Biochemist: The target is a Cyclonatronum protein annotated "MetA-pathway of phenol degradation", or possibly one domain of it: MLTFLVLAALLPESAQAQSSYDNNQTLPGLVQDRYFIAGAAFGQQTGEVRFTNFMVLHNQLSYGLNRHVQLTGNYTLFSALPRFFRDEPYENPISLGAQLSVPGLPDWIHLSLSPELTFLTGRSPNLDGFSDRSSFSLTGKMTVGNYRHHVTLGYSSFWRSAETDIQDIRTYILLAASTRIARNVHLIGESRFFPDNNNEGIYLLGFRYLLYGPFSFTHGLAWDDPSTDLIPFFGLHFKF

The starting binder is a nanobody: EVQLVESGGGLVQAGGSLRLSCVASGIFFSFRILAWYRQPPGNERDWVATIDFSLTKYADSVKGRFTVSRDNAKNTLYLQMNSLEPEDTATYYCWDQTFGIWGQGTLVTVSS

Modelled complex:
């Protein structure tokens, strides 16, 4: 909390971009182009840096290289720290990727393609070199709507480098929606559906609160198909 | 809270078979990377097998004799141990690599 307040005080130009709130081309200051974990197919503003946190564990930085290319980096934090100090086995994913937006579409349709390379750091006996540690994903997304109201359908393929054949490729389908229900509140639903894993799904439902300056906060409930357990979650979003 | 509970350990004669179970609580079982480790008496914990979706990997000492599997409907990880040897005597632990959580272990004793 305090660290984000200090960062907000040190971001003079980002605070002024908030006045462009209602224009899809100029609303990057209000992190409305994301769901809880996934992003929509919108582009970021050129030169913009964003930070996304989900449950303290998952962290993403993104940078708008131009209207059609965003660079992303992800890392999982803190799951490894107790294990590192206890000399226990652990792995910690770090990823780099891009989102490539298709130009020339009407303002209400957005298409993107997102390649991502993931590398597992850490100490684990099952990680025996580059091919055991690396994986690749390719995600296509279509977003219909605008920053206030949008729906995204996505399709992703991912696979590890080690000992793979075509049958080891995994897929999921993303379906997500965000709609503004009050001035500073959005209702968000996000799901991933895994046909290769008995059609199991992961589901999130909750809210995004647009706070002062570049901050937003999310919270809600998550669940999966085989389980009836509901897990509360939270997330923080920050624009530089 | 995520917890792991092993069962199925016991005394078995050399050449015999035994099936260990590990019941996991918590959400997203199908997406968790799960493993078996064992700790022989007086020794350090040794890796046995890992399962990530359908991809399995085994320590050289157990290849061909042990099979790791899981039942996502029951939130249960299995280790089928065949052709057991006295050197397989150990406390067997399941491990959730995704959450970094150990079970409490189940003892397997292989007699000559």
């Amino acid at each position: 909390m305090l660290t984000f307040l200090v960062l907000a005080a040190l971001l003079p130009e980002s605070a002024q971009a908030q006045s462009s709130y209602d224009n899809n081309q100029t609303l990057p200051g209000l992190v409305q182009d994301r769901y809880f974990i996934a992003g929509a197919a919108f582009g970021q503003q050129t030169g913009e840096v964003r930070f996304t946190n989900f449950m303290v564990l998952h962290n993403q930085l993104s940078y708008g290289l131009n209207r059609h290319v965003q660079l992303t980096g992800n890392y999982t934090l803190f799951s490894a720290l107790p294990r590192f100090f206890r000399d226990e086995p652990y792995e910690n994913p770090i990823s780099l990727g891009a989102q490539l937006s298709v130009p020339g579409l009407p303002d209400w349709i957005h298409l993107s393609l997102s390649p991502e390379l993931t590398f597992l750091t850490g100490r684990s006996p099952n990680l025996d070199g580059f091919s055991d540690r690396s994986s690749f994903s390719l995600t296509g997304k279509m977003t219909v709507g605008n920053y206030r109201h949008h729906v995204t359908l996505g399709y992703s393929s991912f696979w590890r480098s080690a000992e793979t054949d075509i049958q080891d490729i995994r897929t999921y389908i993303l379906l997500a929606a965000s709609t503004r229900i009050a001035r500073n509140v959005h209702l968000i639903g996000e799901s991933r559906f895994f046909p290769d894993n008995n059609n199991e799904g992961i589901y999130l439902l909750g809210f995004r609160y647009l706070l002062y300056g570049p901050f937003s906060f999310t919270h809600g409930l998550a669940w999966d198909d085989p389980s009836t357990d509901l897990i509360p979650f939270f997330g923080l979003h920050f624009k530089f | 809270e995520v917890q792991l509970v092993e069962s199925g350990g016991g005394l078995v004669q050399a050449g015999g078979s035994l099936r260990l179970s590990c019941v996991a609580s918590g959400i997203f079982f199908s997406f968790r990377i799960l493993a078996w480790y064992r700790q022989p008496p007086g020794n350090e914990r040794d890796w046995v097998a890992t399962i990530d979706f359908s991809l399995t990997k085994y320590a050289d000492s157990v290849k061909g004799r042990f099979t790791v599997s899981r039942d996502n409907a029951k939130n249960t990880l299995y280790l089928q141990m065949n052709s057991l040897e006295p050197e397989d005597t150990a406390t067997y632990y399941c491990w959730d690599q995704t959450f970094g959580i150990w079970g409490q272990g189940t003892l397997v004793t292989v007699s000559s």

Where do they meet?

Structural biologist: The structures are computed, as is every verdict on binding; nothing is measured. Numbering runs sequentially along each chain, without an antibody scheme.

The binder's first recognition loop, CDR1, lies against target Phe194, Ile202 and Asp224. CDR2 meets target Phe158, Arg160, Arg170 and Asp132, while CDR3 and the framework cover target Arg83, Pro89, Glu91 and Ser124 to Asn126. Each variant is made from the best design so far and compared with it, and only improvements carry forward.

Biochemist: By your estimate, does p.Ser30Tyr with p.Ile33Tyr strengthen, weaken or preserve binding?

Structural biologist: Weakens it, by this estimate. In CDR1, Ser30 hydrogen-bonds to target Glu200, and Ile33 grazes target Glu91 and Arg160. The tyrosines may be hard to accommodate together, but the variant cannot be placed reliably, so no new contacts explain the loss.

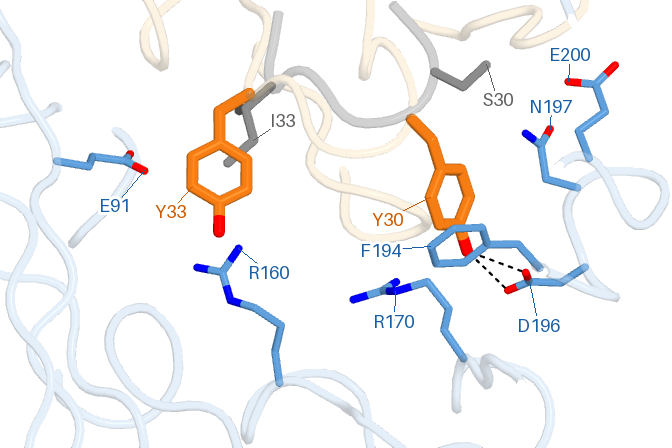
Substitutions p.Ser30Tyr and p.Ile33Tyr near target Glu91, Arg160 and Glu200, with old side chains gray, new ones orange and target residues blue. These views use one predicted model apiece and draw its polar contacts as dashes; some don't hold up in repeat predictions, and the text doesn't count them.

Biochemist: What do p.Lys57Asp and p.Thr98Ile do to the strength of the complex?

Structural biologist: They are predicted to weaken it greatly. Lys57 in CDR2 forms a salt bridge with target Asp132, which an aspartate would probably repel. Thr98 in CDR3 only brushes target Arg83, though with no dependable pose I cannot exclude its role.

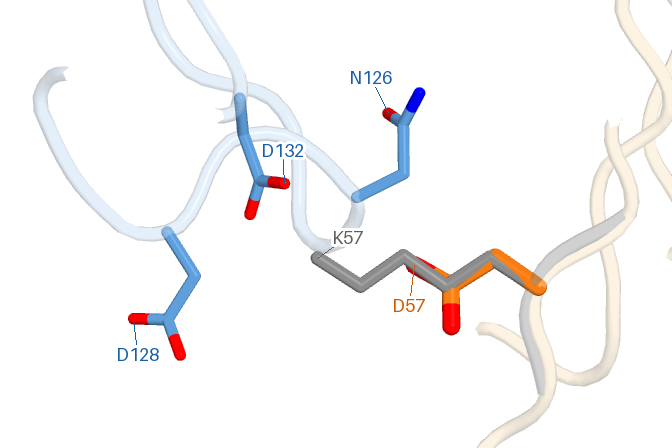
Substitution p.Lys57Asp, overlaid on the earlier pose, with target Asn126, Asp128 and Asp132.

Biochemist: Would p.Phe31Ile with p.Gly100Glu hurt the binder's grip?

Structural biologist: Yes, badly, in the prediction, and the binder's position becomes uncertain. Its Phe31 rests against target Phe194 and Ile202, which a shorter, branched isoleucine may cover poorly. Gly100 hardly contacts the target, but replacing it could restrict the CDR3 backbone.

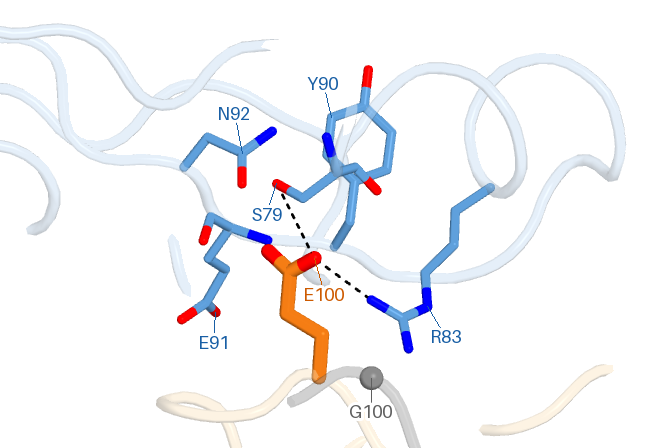
Substitution p.Gly100Glu with target Arg83, Tyr90 and Glu91.

Biochemist: Does p.Phe28Ile with p.Trp95Phe match, exceed or fall short of the best design so far?

Structural biologist: It exceeds it in predicted binding, so both substitutions stay. Binder Phe28 contacts target Ile202 and Asp224, whereas Ile28 meets the hydrophobic target Leu7 and Phe194. The binder backbone at 29 and 30 gains hydrogen bonds to target Asn197, suggesting that CDR1 settles differently. In CDR3, Phe95 keeps tryptophan's contact with target Pro89 but loses Arg83. Either substitution could be responsible.

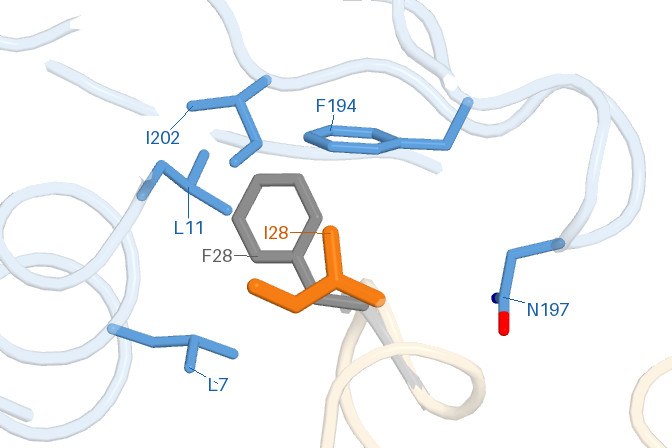
Substitution p.Phe28Ile, with the old binder overlaid on the new pose, near target Leu7, Phe194 and Ile202.

Biochemist: Might p.Phe31Met with p.Phe99Leu make this a weaker binder?

Structural biologist: A stronger one, as modelled, and both are kept. Binder Met31 retains phenylalanine's contacts with target Phe158, Arg170 and Phe194, but not Leu11. Leu99 in CDR3 gives up target Thr3 and Leu7 and just skims Arg83. Elsewhere, binder Ser30 gains a hydrogen bond to target Arg170 and binder Trp102 meets target Glu88, while other contacts disappear. This exchange does not clearly explain the gain.

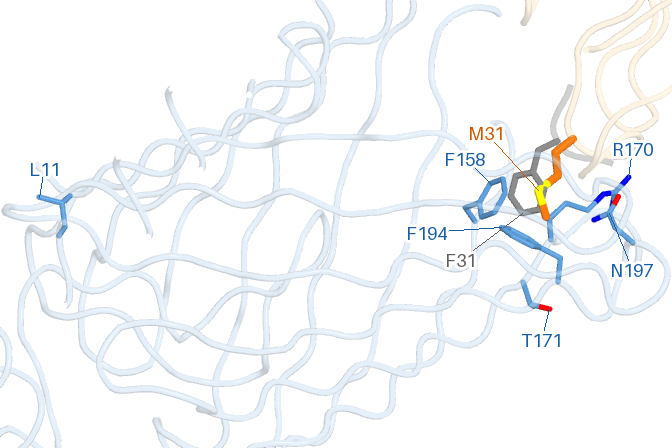
Substitution p.Phe31Met with target Phe158, Arg170 and Phe194.

Biochemist: Is the variant with p.Asp52Gly, p.Phe53Val and p.Leu99Thr a gain, a loss or neutral?

Structural biologist: A large predicted loss, with no trustworthy pose. In CDR2, Asp52 pairs with target Arg160, and Phe53 lies against target Phe158, Arg160, Asp168 and Arg170. Glycine removes the charge and valine the ring, which plausibly matters more than the faint contact at binder position 99.

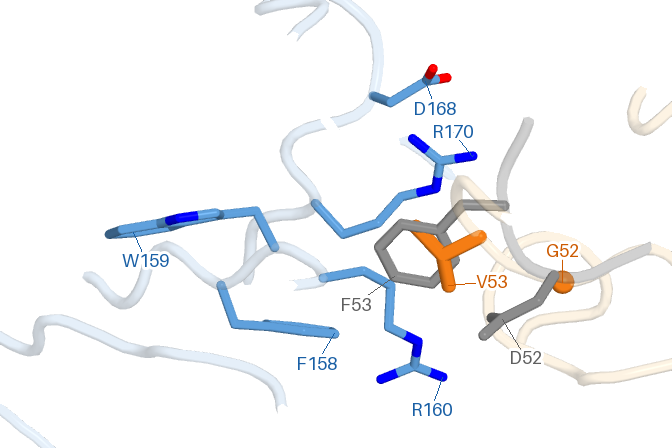
Substitutions p.Phe53Val and p.Asp52Gly, overlaid on the earlier pose, with target Phe158, Arg160 and Arg170.

Biochemist: What is your estimate for p.Ser30Phe, p.Ile33Arg and p.Phe95Tyr together?

Structural biologist: They strengthen computed binding, and all carry forward. Binder Phe30 trades serine's hydrogen bonds with target Arg170 and Asn197 for packing against those residues and Phe194. Where isoleucine scarcely reaches, binder Arg33 contacts target Leu120 and forms a salt bridge with target Glu91, although it approaches the target's positive Arg160. Binder Tyr95 stays on target Pro89 and adds hydrogen bonds to its backbone and to target Arg83. Each could help, but none is tested alone.

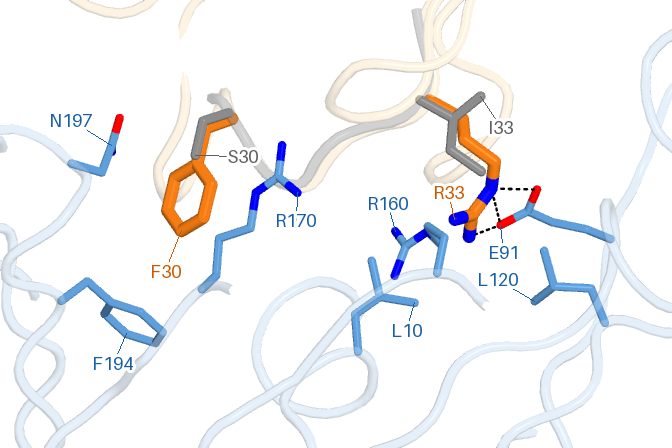
Substitutions p.Ser30Phe and p.Ile33Arg with target Glu91, Leu120, Arg170 and Phe194.

Biochemist: What do p.Arg33Val, p.Phe53Leu and p.Leu99Arg do to the complex?

Structural biologist: They weaken it sharply in the model, and the binder shifts. Its Val33 cannot keep the salt bridge to target Glu91. Its Leu53 holds target Phe158 but loses Arg160, Glu163 and Arg170, perhaps because a flat ring suits arginines better. Its Arg99 lacks leucine's contact with target Leu7.

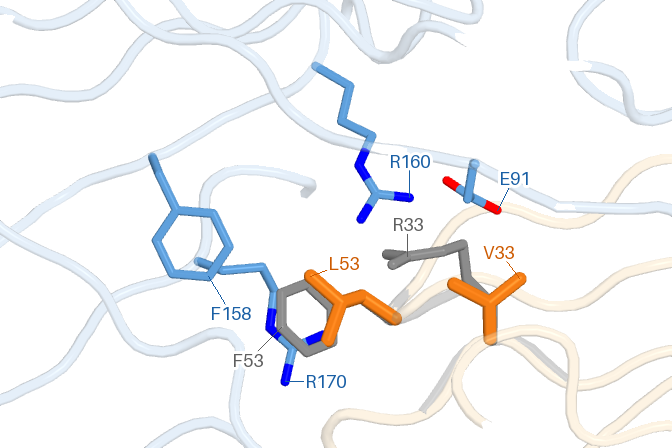
Substitutions p.Phe53Leu and p.Arg33Val, with the old binder overlaid on the new pose, near target Glu91, Phe158 and Arg160.

Biochemist: Would p.Arg33Lys with p.Asp52Lys hurt the grip?

Structural biologist: Yes, the expected binding is far weaker. Binder Lys33 keeps a positive charge for target Glu91, but binder Lys52 replaces the acidic partner of target Arg160 with a like charge. Repulsion is a reasonable inference, though no reliable structure emerges.

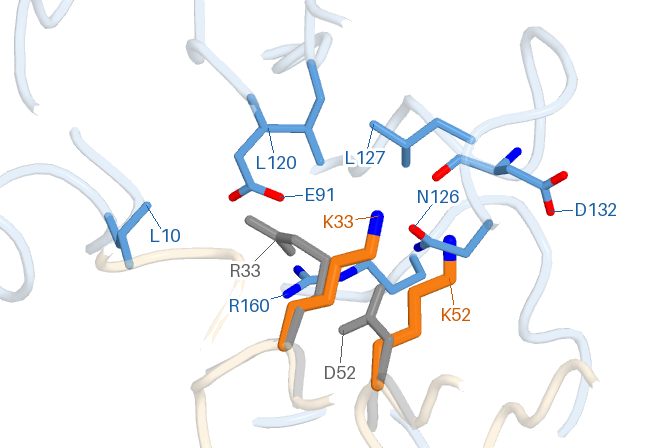
Substitutions p.Arg33Lys and p.Asp52Lys, overlaid on the earlier pose, with target Glu91 and Arg160.

Biochemist: How does p.Phe30Thr with p.Leu99Phe compare with the best design so far?

Structural biologist: Its predicted binding falls far short. The binder moves, and its position 30 leaves target Arg170, Phe194 and Asn197 for Ile202 and hydrogen bonds with Asp224. Binder position 99 loses target Leu7, and binder Arg33 loses its packing against target Glu91. The new hydrogen bonds apparently do not compensate.

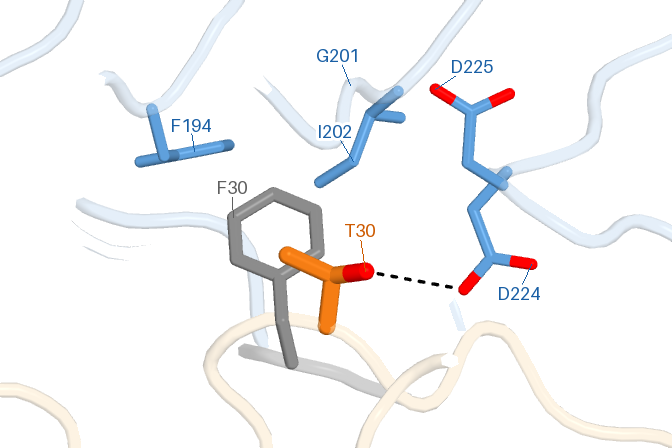
Substitution p.Phe30Thr, with the old binder overlaid on the new pose, near target Phe194, Ile202 and Asp224.

Biochemist: Do p.Ile27Ser, p.Ser54Ala and p.Gln97Arg make a weaker binder?

Structural biologist: Yes, much weaker by prediction, with no convincing placement. Binder Ile27 sits against target Phe4, Ile202 and Asp224, and serine offers less nonpolar surface. Alanine lacks the hydroxyl that binder Ser54 offers target Glu163 and Asp168. Gln97 in CDR3 hydrogen-bonds to target Glu91, Ser124 and Asn126, an arrangement the longer arginine may not fit.

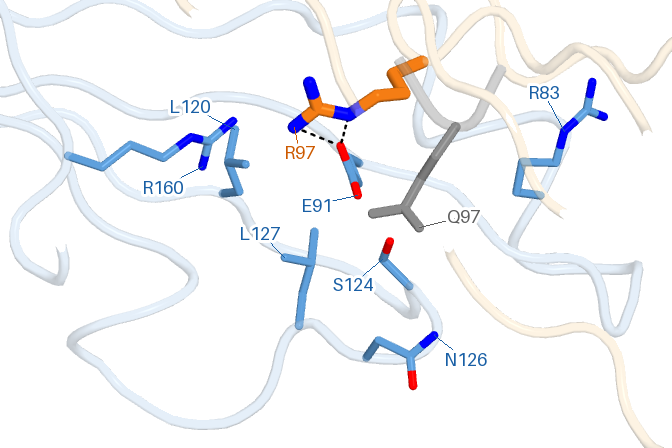
Substitution p.Gln97Arg with target Glu91, Ser124 and Asn126.

Biochemist: Gain, loss or neutral for p.Met31Phe, p.Asp52Gln and p.Leu99Phe?

Structural biologist: A large computed loss, and the pose is unresolved. Binder Met31 touches target Leu11 and Phe158, and binder Leu99 touches target Leu7. Earlier designs accommodate phenylalanine at both positions, so I suspect the neutral Gln52, which cannot form a salt bridge with target Arg160.

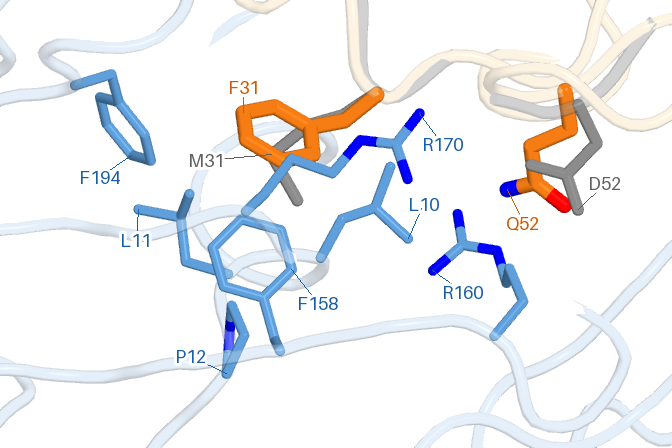
Substitutions p.Met31Phe and p.Asp52Gln, overlaid on the earlier pose, with target Leu11, Phe158 and Arg160.

Biochemist: Would you expect p.Arg33Ile with p.Gly100Phe to strengthen, weaken or preserve binding?

Structural biologist: I expect it to weaken binding substantially. Restoring isoleucine at binder position 33 removes the charge that pairs with target Glu91, while binder Phe100 adds bulk where glycine grazes target Arg83. Both may contribute, but the new contacts are too uncertain to read.

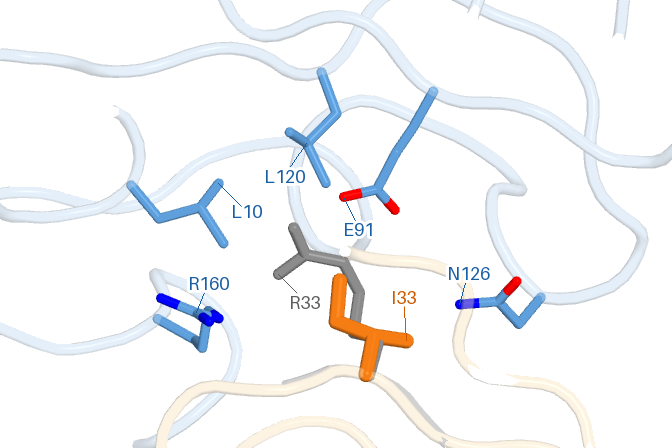
Substitution p.Arg33Ile, overlaid on the earlier pose, with target Glu91, Leu120 and Arg160.

Biochemist: What do p.Phe30Ser and p.Gln97Phe do to binding strength?

Structural biologist: They lower it greatly, as modelled. In a shifted pose, binder Ser30 hydrogen-bonds to target Asn197 but leaves Arg170 and Phe194. Binder Phe97 lies against target Pro89, Glu91 and Pro125, without glutamine's hydrogen bonds. Packing seems a poor replacement at this polar spot.

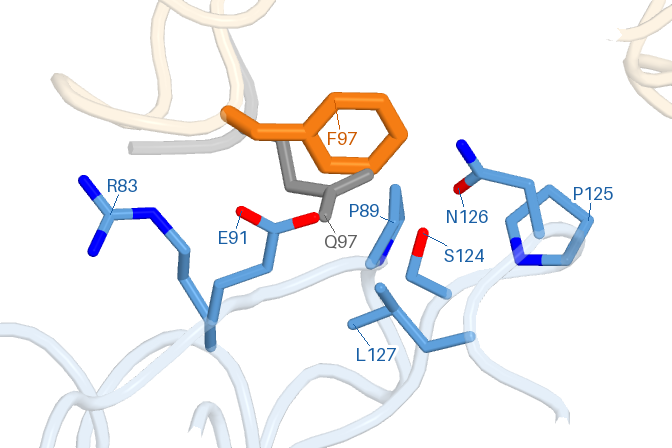
Substitution p.Gln97Phe with target Pro89, Glu91 and Pro125.

Biochemist: Would p.Ile27Leu, p.Gln97Asp and p.Ile101Leu hurt the grip?

Structural biologist: Yes, severely, according to the prediction. Binder Asp97 keeps hydrogen bonds to target Arg83 and Ser124, but loses those to Asn126 and Glu91, whose negative charge probably repels it. Binder Leu27 swaps target Phe4 and Ile202 for Trp223 and Ile231. Binder position 101 makes little contact either way.

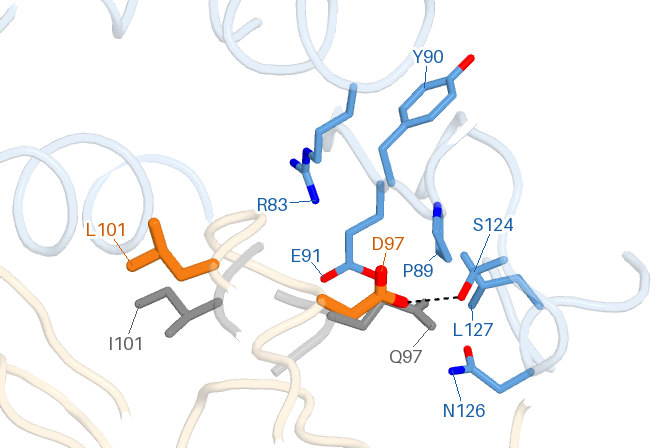
Substitutions p.Gln97Asp and p.Ile101Leu with target Arg83, Glu91 and Ser124.

Biochemist: How would you label p.Lys57Asp with p.Leu99Glu: gain, loss or neutral?

Structural biologist: A large predicted loss, without a credible pose. Binder Lys57 hydrogen-bonds to the backbone of target Asn126 and pairs with target Asp132, so charge reversal is again suspect. Binder Glu99 also puts a charge where leucine meets the nonpolar target Leu7.

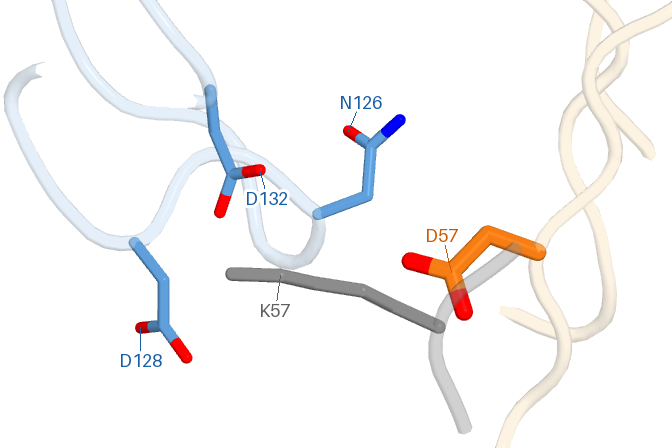
Substitution p.Lys57Asp with target Asn126, Asp128 and Asp132.

Biochemist: Which design is best overall?

Structural biologist: The one carrying p.Phe28Ile, p.Ser30Phe, p.Phe31Met, p.Ile33Arg, p.Trp95Tyr and p.Phe99Leu: EVQLVESGGGLVQAGGSLRLSCVASGIIFFMRRLAWYRQPPGNERDWVATIDFSLTKYADSVKGRFTVSRDNAKNTLYLQMNSLEPEDTATYYCYDQTLGIWGQGTLVTVSS

Its predicted binding is far better than the starting design's, with moderate confidence in the interface.

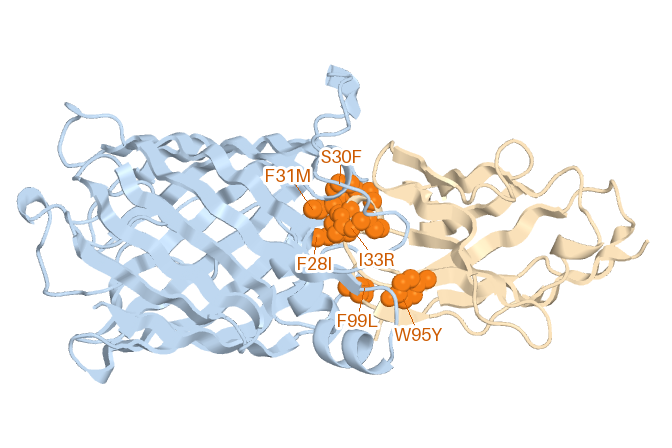
The final complex, with the target pale blue, the binder pale orange and side chains that differ from the start as orange spheres.

Biochemist: So what does this target want from a binder?

Structural biologist: The predictions favor a hydrophobic CDR1, with Ile27, Ile28, Phe30 and Met31 covering target Phe4, Leu11, Phe158, Phe194 and Ile202. They favor complementary charges, with binder Arg33, Asp52 and Lys57 facing target Glu91, Arg160 and Asp132, respectively. They also favor an aromatic ring at binder position 53, hydrogen-bonding side chains like the binder's Ser54, Tyr95 and Gln97, and leucine at its position 99.

Because the substitutions come in groups, each preference is an inference. With that caution, the predictions argue against removing or reversing those binder charges, shrinking Phe30 or Phe53, replacing Gln97 with a charged or aromatic residue, and adding bulk at Gly100.